Side-chain replacements in a minibinder against an EndoU domain-containing protein

The target is an EndoU domain-containing protein from Micromonosporaceae.

Target sequence: MVRRRGGGRSGVFQPVEKWLRARLRHPRYQHVFRGHVVRKPHGLRGSGYHHRHNGWNPPGARVRRDADGMELILERNPSGTYRARVDVQAADGTWHPKDGSSTFFPDNWHPQRVENAIKDAFANRTPHPTNPRRWRGQSDGLVIEGSYDNFPTTTSWNSAWPIN

Starting binder sequence: MTIVIKNLTYDVTVVLKEDDDGNWYVKDKDSDDWEPSYWSIDTDAVYAEEYGGTPLSEYEVGDTMTVYYYDEEDDKLEVFEMEVVEA

A model of the two together, with the target as the first chain:
């Protein structure tokens, strides 16, 4: 037969994409791995997007590039985390910037490692010292911060990102 | 009841409505799709959604409103001034 690959999905990427597709039905993983667009009083803005596998921007989210085509990565830490400017795509196909920067888990982590780190950090969480809607925990060499789902209930998380 | 408001700093104009329970909804002027507004208007609420202050029906063209938005990712309260341009 003529072709094994070309125009189709790569066998290397199928397991990660399959894993993500199952998770992305849950809003917390949509937030972490894809982001979403929110309406703020100063316009539509991206929110979330805290991990991309091997530097690949997924559908609907991207690290922004400057006029020279260079990704706007602001800081890199020895842990492999970094801050970057990001855009998120709305359902109508338009792109909207996130205010400020987004902090990313290391690109070379598999998304399952990101999920496990967040779950572990949340399991050992302490409340944020000044914001009762937030929590912090430690896992896999990172300090992970996030927000609770349905505050004042504190038994579930809806958002998480690294802070070191 | 709907009003149209314009942000005094950014080029943003939106339509607001209030339901019978005091919940506010927002949309773009040329859209049919309303979405919940989680903004606090003319009252400062740091960690809670608040439906209070002036009923939407009491605003008139030319009135200004202070619009508060809590940015959870940056942990800060953002404040905007907006003006009623249609009532």

All structures and outcomes here are computed predictions, and none rests on a binding measurement.

The first variant, Asn7Leu, is flagged for a possible loss of predicted affinity. In the starting design, Asn7 on the binder's first strand hydrogen-bonds to the backbone of target Pro41. A leucine side chain cannot make that bond, which may be why the variant finds no reliable binding position. The starting design remains the incumbent, the best design so far.

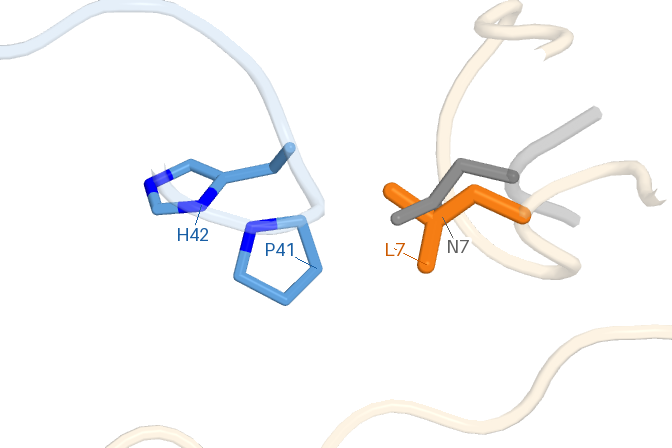
Asn7Leu near target Pro41 and His42, with the old side chain gray, the new one orange and target residues blue. Only one of the repeated predictions is pictured each time, with dashes for its possible hydrogen bonds; the text follows the consensus of the predictions, so the two can differ.

The Val14Tyr variant is expected to bind more tightly than the incumbent. Valine, on the binder's second strand, only grazes target Arg39. Tyrosine rests against Arg39 and Pro41 and hydrogen-bonds to the target backbone at Lys40 and Gly43, so a long ring with a polar tip appears to suit this loop. The backbone of binder Val46 also gains a hydrogen bond to target Arg133. Tyr14 is carried forward.

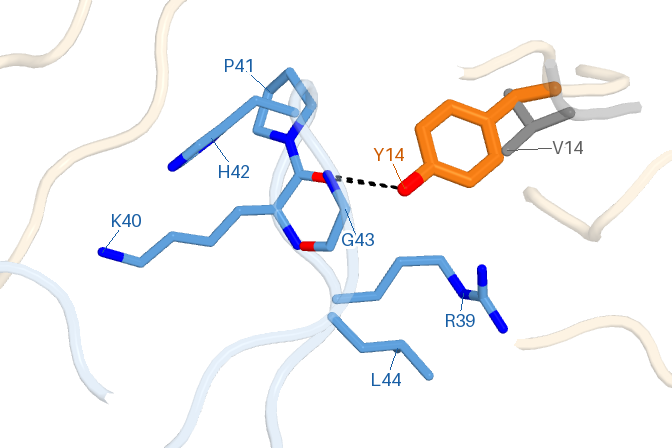
Val14Tyr beside the target segment from Arg39 to Leu44.

For Glu72Val with Met82Phe, the prediction is enhanced binding. Binder loop position 72 keeps its backbone hydrogen bond to target Arg134, and the valine adds packing against Arg133 and Ser147. On the binder's fifth strand, Phe82 lies against target Pro41, which methionine scarcely reached. Binder Glu73 trades a bond to the target's Gly48 backbone for one to Ser159, and binder Asp71 no longer crowds the like-charged target Asp99. Either new nonpolar contact could account for the gain, and both replacements are kept.

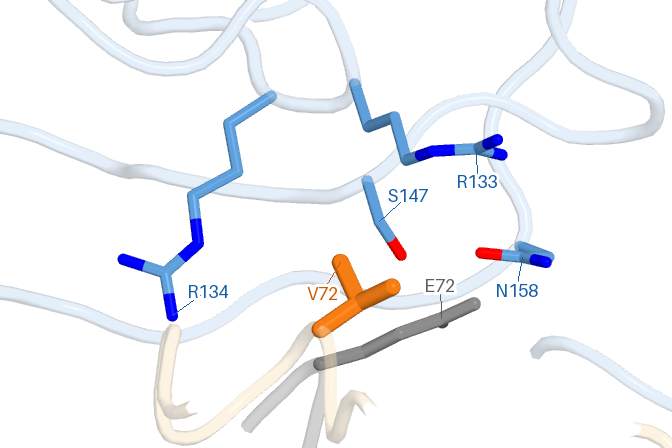
Glu72Val with target Arg133, Arg134, Ser147 and Asn158.

Against the target, the Glu78Tyr form is predicted to perform better than the incumbent. The glutamate, on the binder's fifth strand, places a negative charge close to target Asp99, whereas neutral tyrosine packs against that residue. Exchanging repulsion for contact plausibly explains the gain, although binder Asp74 now approaches Asp99 and binder Trp39 loses its hydrogen bond to the backbone of target Arg39. Tyr78 is retained.

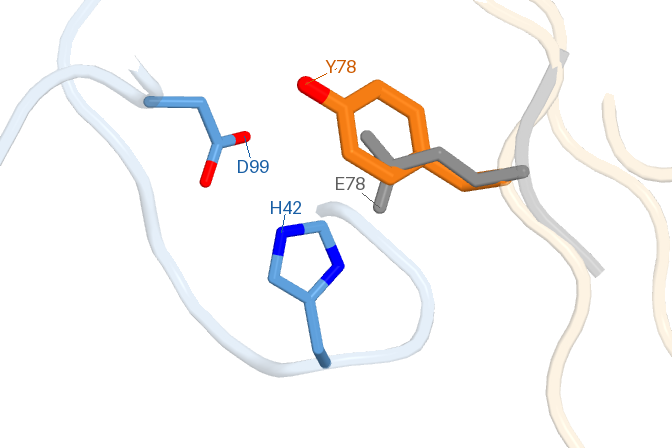
Glu78Tyr with target His42 and Asp99.

With Tyr10Asp, Glu49Asp and Phe80Leu together, predicted binding moves sharply downward. Binder loop residue Asp10 loses the tyrosine's packing on target His42. The shorter acid at binder 49 gives up a salt bridge to target Arg133, bonding to Asn158 and sitting near the like-charged Asp149. Binder Leu80 touches target Lys40 and Pro41 rather than Pro41 and His42. The whole binder shifts, and its Asn7 and Tyr14 lose hydrogen bonds to the target backbone. No single replacement can be blamed, and none is kept.

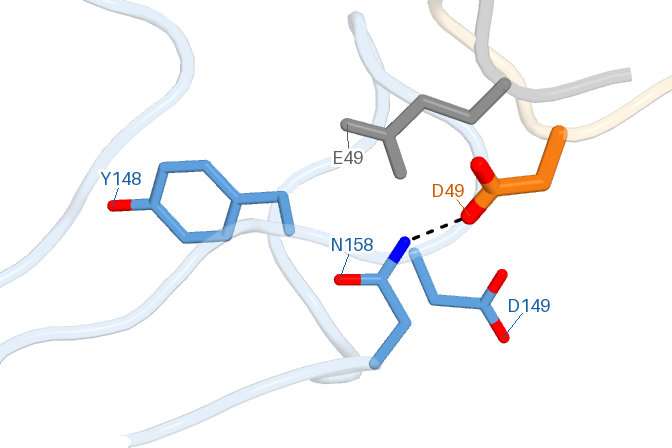
Glu49Asp with target Tyr148, Asp149 and Asn158, the old binder laid onto the new pose.

Carrying Trp39Leu, the binder is predicted to attach far less firmly. The tryptophan, in a binder loop, spreads across target Arg39, Lys40 and Pro41. With the smaller leucine, no dependable pose emerges, which suggests that the incumbent, as it stands, relies on that broad surface. The variant is dropped.

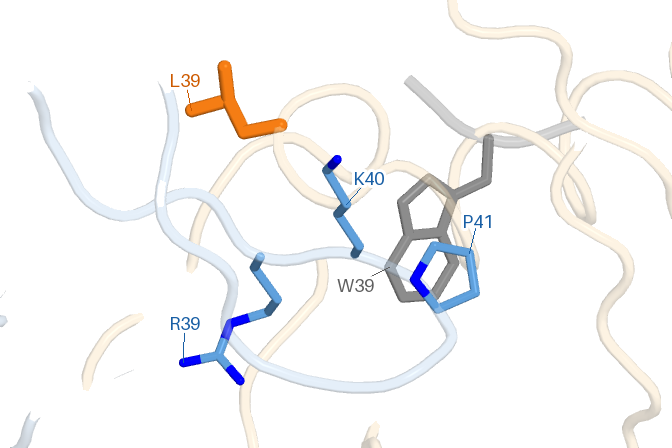
Trp39Leu laid onto the earlier design's pose, with target Arg39, Lys40 and Pro41.

Trp39Leu paired with Thr64Ile is flagged for a large loss of predicted affinity. Thr64, on the binder's fourth strand, has no lasting contact with the target, and isoleucine there does not make up for the missing tryptophan. The binding position is again uncertain, and the incumbent stands.

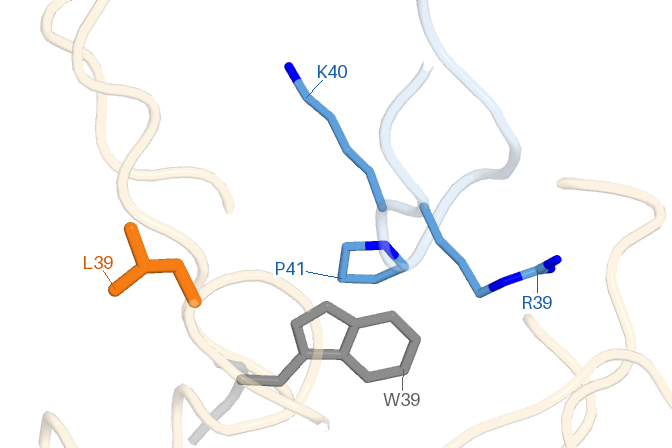
Trp39Leu from the paired variant, laid onto the earlier design's pose beside target Arg39, Lys40 and Pro41.

The variant combining Trp39Phe, Glu49Asn and Tyr78Glu is expected to bind about as well as the incumbent. Phenylalanine preserves the packing on target Arg39, Lys40 and Pro41, so a smaller aromatic ring seems able to cover this patch. Binder Asn49 loses the salt bridge to target Arg133, and binder Glu78 returns a negative charge near target Asp99. These apparent costs do not show in the outcome, and the contacts do not reveal why. The incumbent is unchanged.

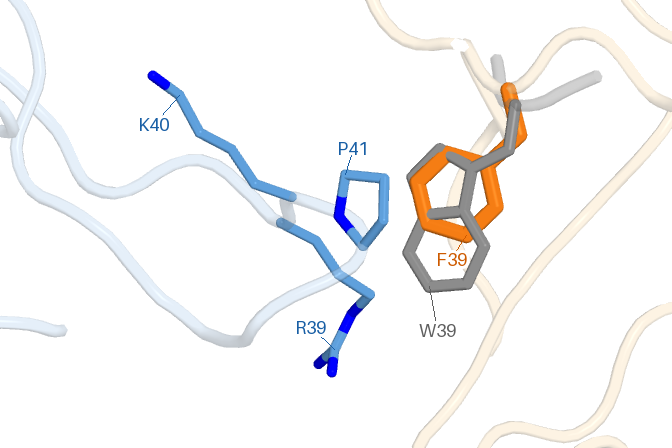
Trp39Phe with target Arg39, Lys40 and Pro41.

For Glu73Asp with Phe82Trp, the prediction is greatly reduced binding. Binder loop residue Glu73 forms a salt bridge with target Lys98, hydrogen-bonds to His50 and Ser159, packs against Trp161 and bonds through its backbone to Arg134. Aspartate may be too short for this network, or tryptophan too bulky for the place where Phe82 meets target Pro41. The variant has no trustworthy pose, the two effects cannot be separated, and neither replacement is adopted.

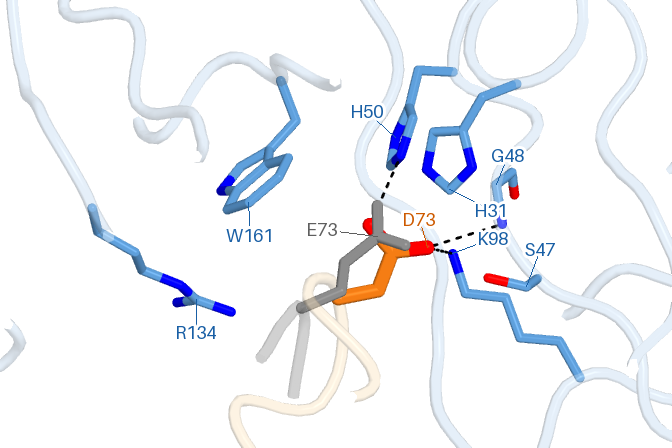
Glu73Asp with target residues including His31, His50, Lys98, Arg134 and Trp161.

The Thr9Asp form is predicted to perform worse than the incumbent. Neither residue at this binder loop position touches the target consistently, so the contacts do not explain the loss. Threonine stays.

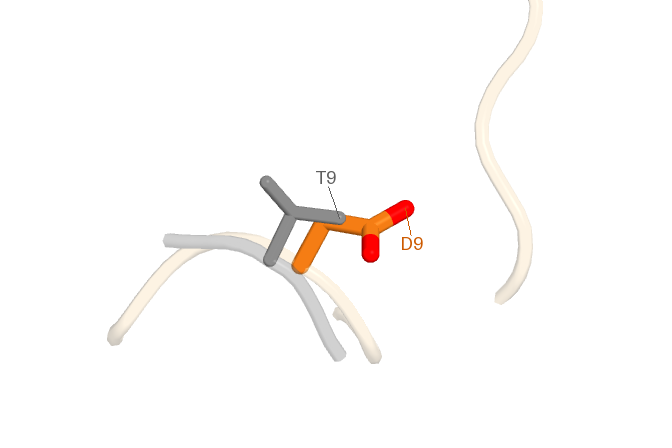
Thr9Asp, with no target residue close enough to be drawn.

With Ala45Ile, the direction of predicted binding is steeply downward. Binder Ala45 makes no steady contact with the target, yet the variant cannot be placed with confidence. The bulkier, branched side chain may distort a loop that runs on toward target Arg133, though this is only an inference. Alanine is retained.

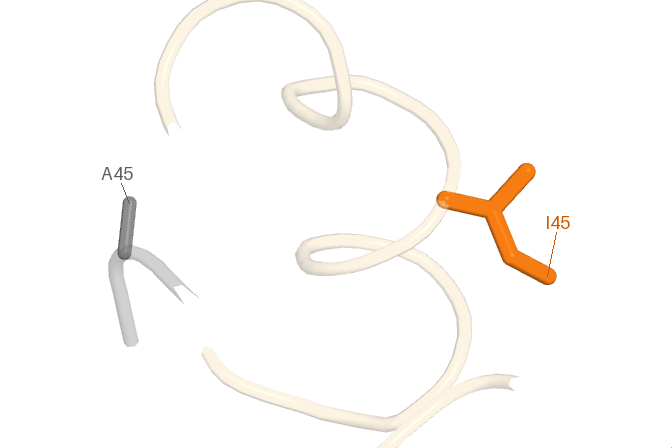
Ala45Ile laid onto the earlier design's pose, with no target residue near enough to draw.

Carrying Trp39Leu, Tyr51Pro and Phe80Ser, the binder is predicted to attach far more firmly. Binder Leu39 packs against target Lys40 and Pro41 but not Arg39. Binder loop position 51 has no steady target contact before or after, and Ser80 merely brushes Pro41 where phenylalanine covered Pro41 and His42. Binder Asp71 and Tyr78 gain packing on target Lys40, and Val72 on Ser147, while binder Val12 and Tyr14 lose packing on His42 and Pro41, respectively.

Because Trp39Leu alone was strongly unfavorable, its effect evidently depends on one or both companions. Proline may stiffen its loop, or serine may make room for the binder to settle around target Lys40, but neither idea is tested separately. All three replacements enter the incumbent.

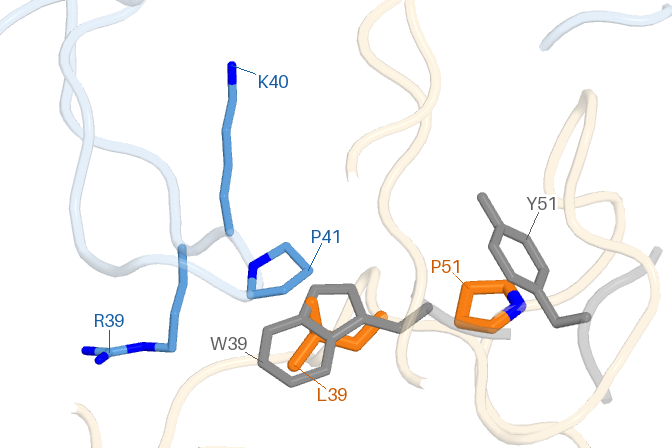
Trp39Leu and Tyr51Pro, with target Arg39, Lys40 and Pro41.

Val26Tyr with Glu49Phe is flagged for a large drop in predicted affinity. On the binder's third strand, tyrosine packs against target Arg39 as valine did, while binder Phe49 forfeits the salt bridge to target Arg133. Binder Leu39 loses its packing on target Lys40 and Pro41, and Asp71 its packing on Lys40. An earlier variant lost the same salt bridge without net cost, so the added bulk may matter more, although neither replacement is isolated. Both are discarded.

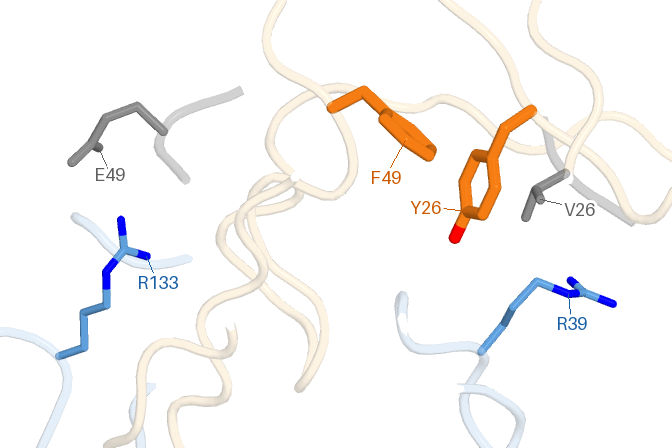
Val26Tyr and Glu49Phe with target Arg39 and Arg133.

The Tyr69Ser variant is expected to bind less tightly than the incumbent. From the binder's fourth strand, the tyrosine lies against target Lys40 and Pro41, whereas serine reaches only Pro41. Binder Tyr78 picks up contact with Pro41, but this apparently does not replace a ring lying along the lysine. Tyr69 stays.

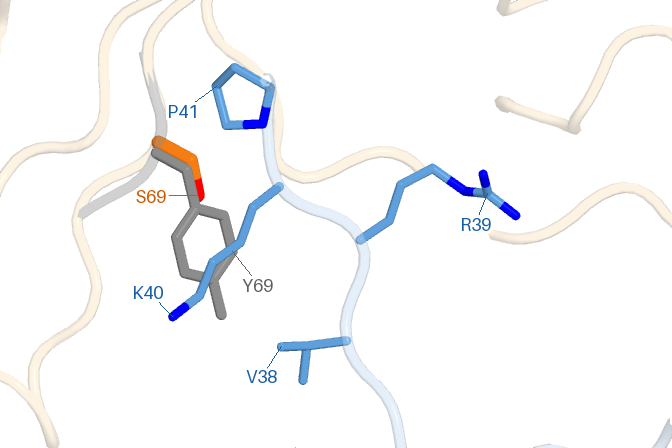
Tyr69Ser with target Val38, Arg39, Lys40 and Pro41.

For Leu39Ile, the prediction is much weaker binding. Leucine packs against target Lys40 and Pro41, while isoleucine holds no consistent contact with the target. The two are equal in size and similarly hydrophobic, so shape is the likely cause: isoleucine branches next to the backbone, unlike leucine, phenylalanine or tryptophan. Leucine is kept.

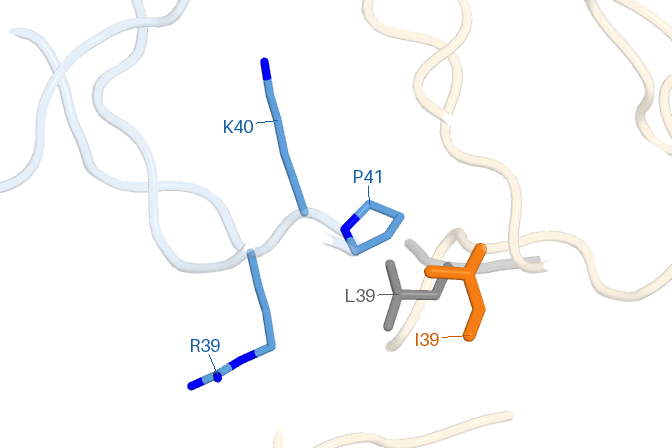
Leu39Ile with target Arg39, Lys40 and Pro41.

The Tyr78Glu form is predicted to perform worse than the incumbent. Tyrosine here packs against target Lys40, His42 and Asp99. Glutamate keeps the His42 contact and forms a salt bridge with Lys40, but it brings like charge near Asp99, and binder Asp74 loses its own bridge to Lys40. The new ion pair thus appears only to displace an existing one. Tyr78 remains.

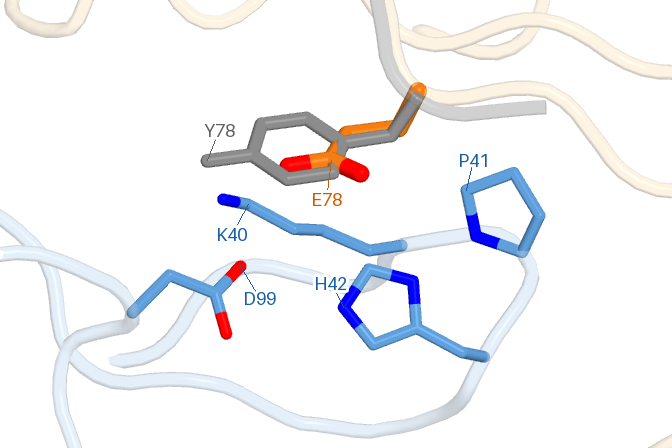
Tyr78Glu with target Lys40, Pro41, His42 and Asp99.

The best design overall carries Val14Tyr, Trp39Leu, Tyr51Pro, Glu72Val, Glu78Tyr, Phe80Ser and Met82Phe. It is predicted to bind far better than the starting design, with a confidently modelled interface.

Final binder sequence: MTIVIKNLTYDVTYVLKEDDDGNWYVKDKDSDDWEPSYLSIDTDAVYAEEPGGTPLSEYEVGDTMTVYYYDVEDDKLYVSEFEVVEA

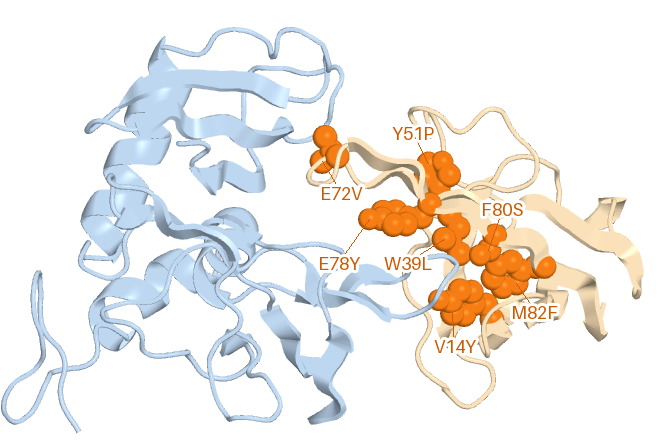
The final complex, with the target pale blue, the binder pale orange and side chains that differ from the start as orange spheres.

The predictions favor a binder that encloses the target segment from Arg39 to His42. Binder Asn7 and Tyr14 supply hydrogen bonds to its backbone, while Tyr10, Tyr69, Tyr78 and Phe82 provide aromatic surface. Position 39 suits an aromatic ring in the earlier designs and leucine in the company of Pro51 and Ser80. Acidic binder residues meet the target's positive charges: Asp28 and Glu35 at Arg39, Asp71 and Asp74 at Lys40, and Glu49 at Arg133. At a second patch, binder Val72 packs against target Arg133 and Ser147, and the long acidic Glu73 reaches His50, Lys98 and Trp161.

The predictions disfavor leucine at binder position 7, isoleucine at 39 or 45, serine at 69 and aspartate at 9. Glutamate at 78, beside target Asp99, is also less favored than tyrosine whenever the two are compared alone. Shortening Glu73 and enlarging positions 26 or 82 call for caution, although the evidence there comes only from combined replacements.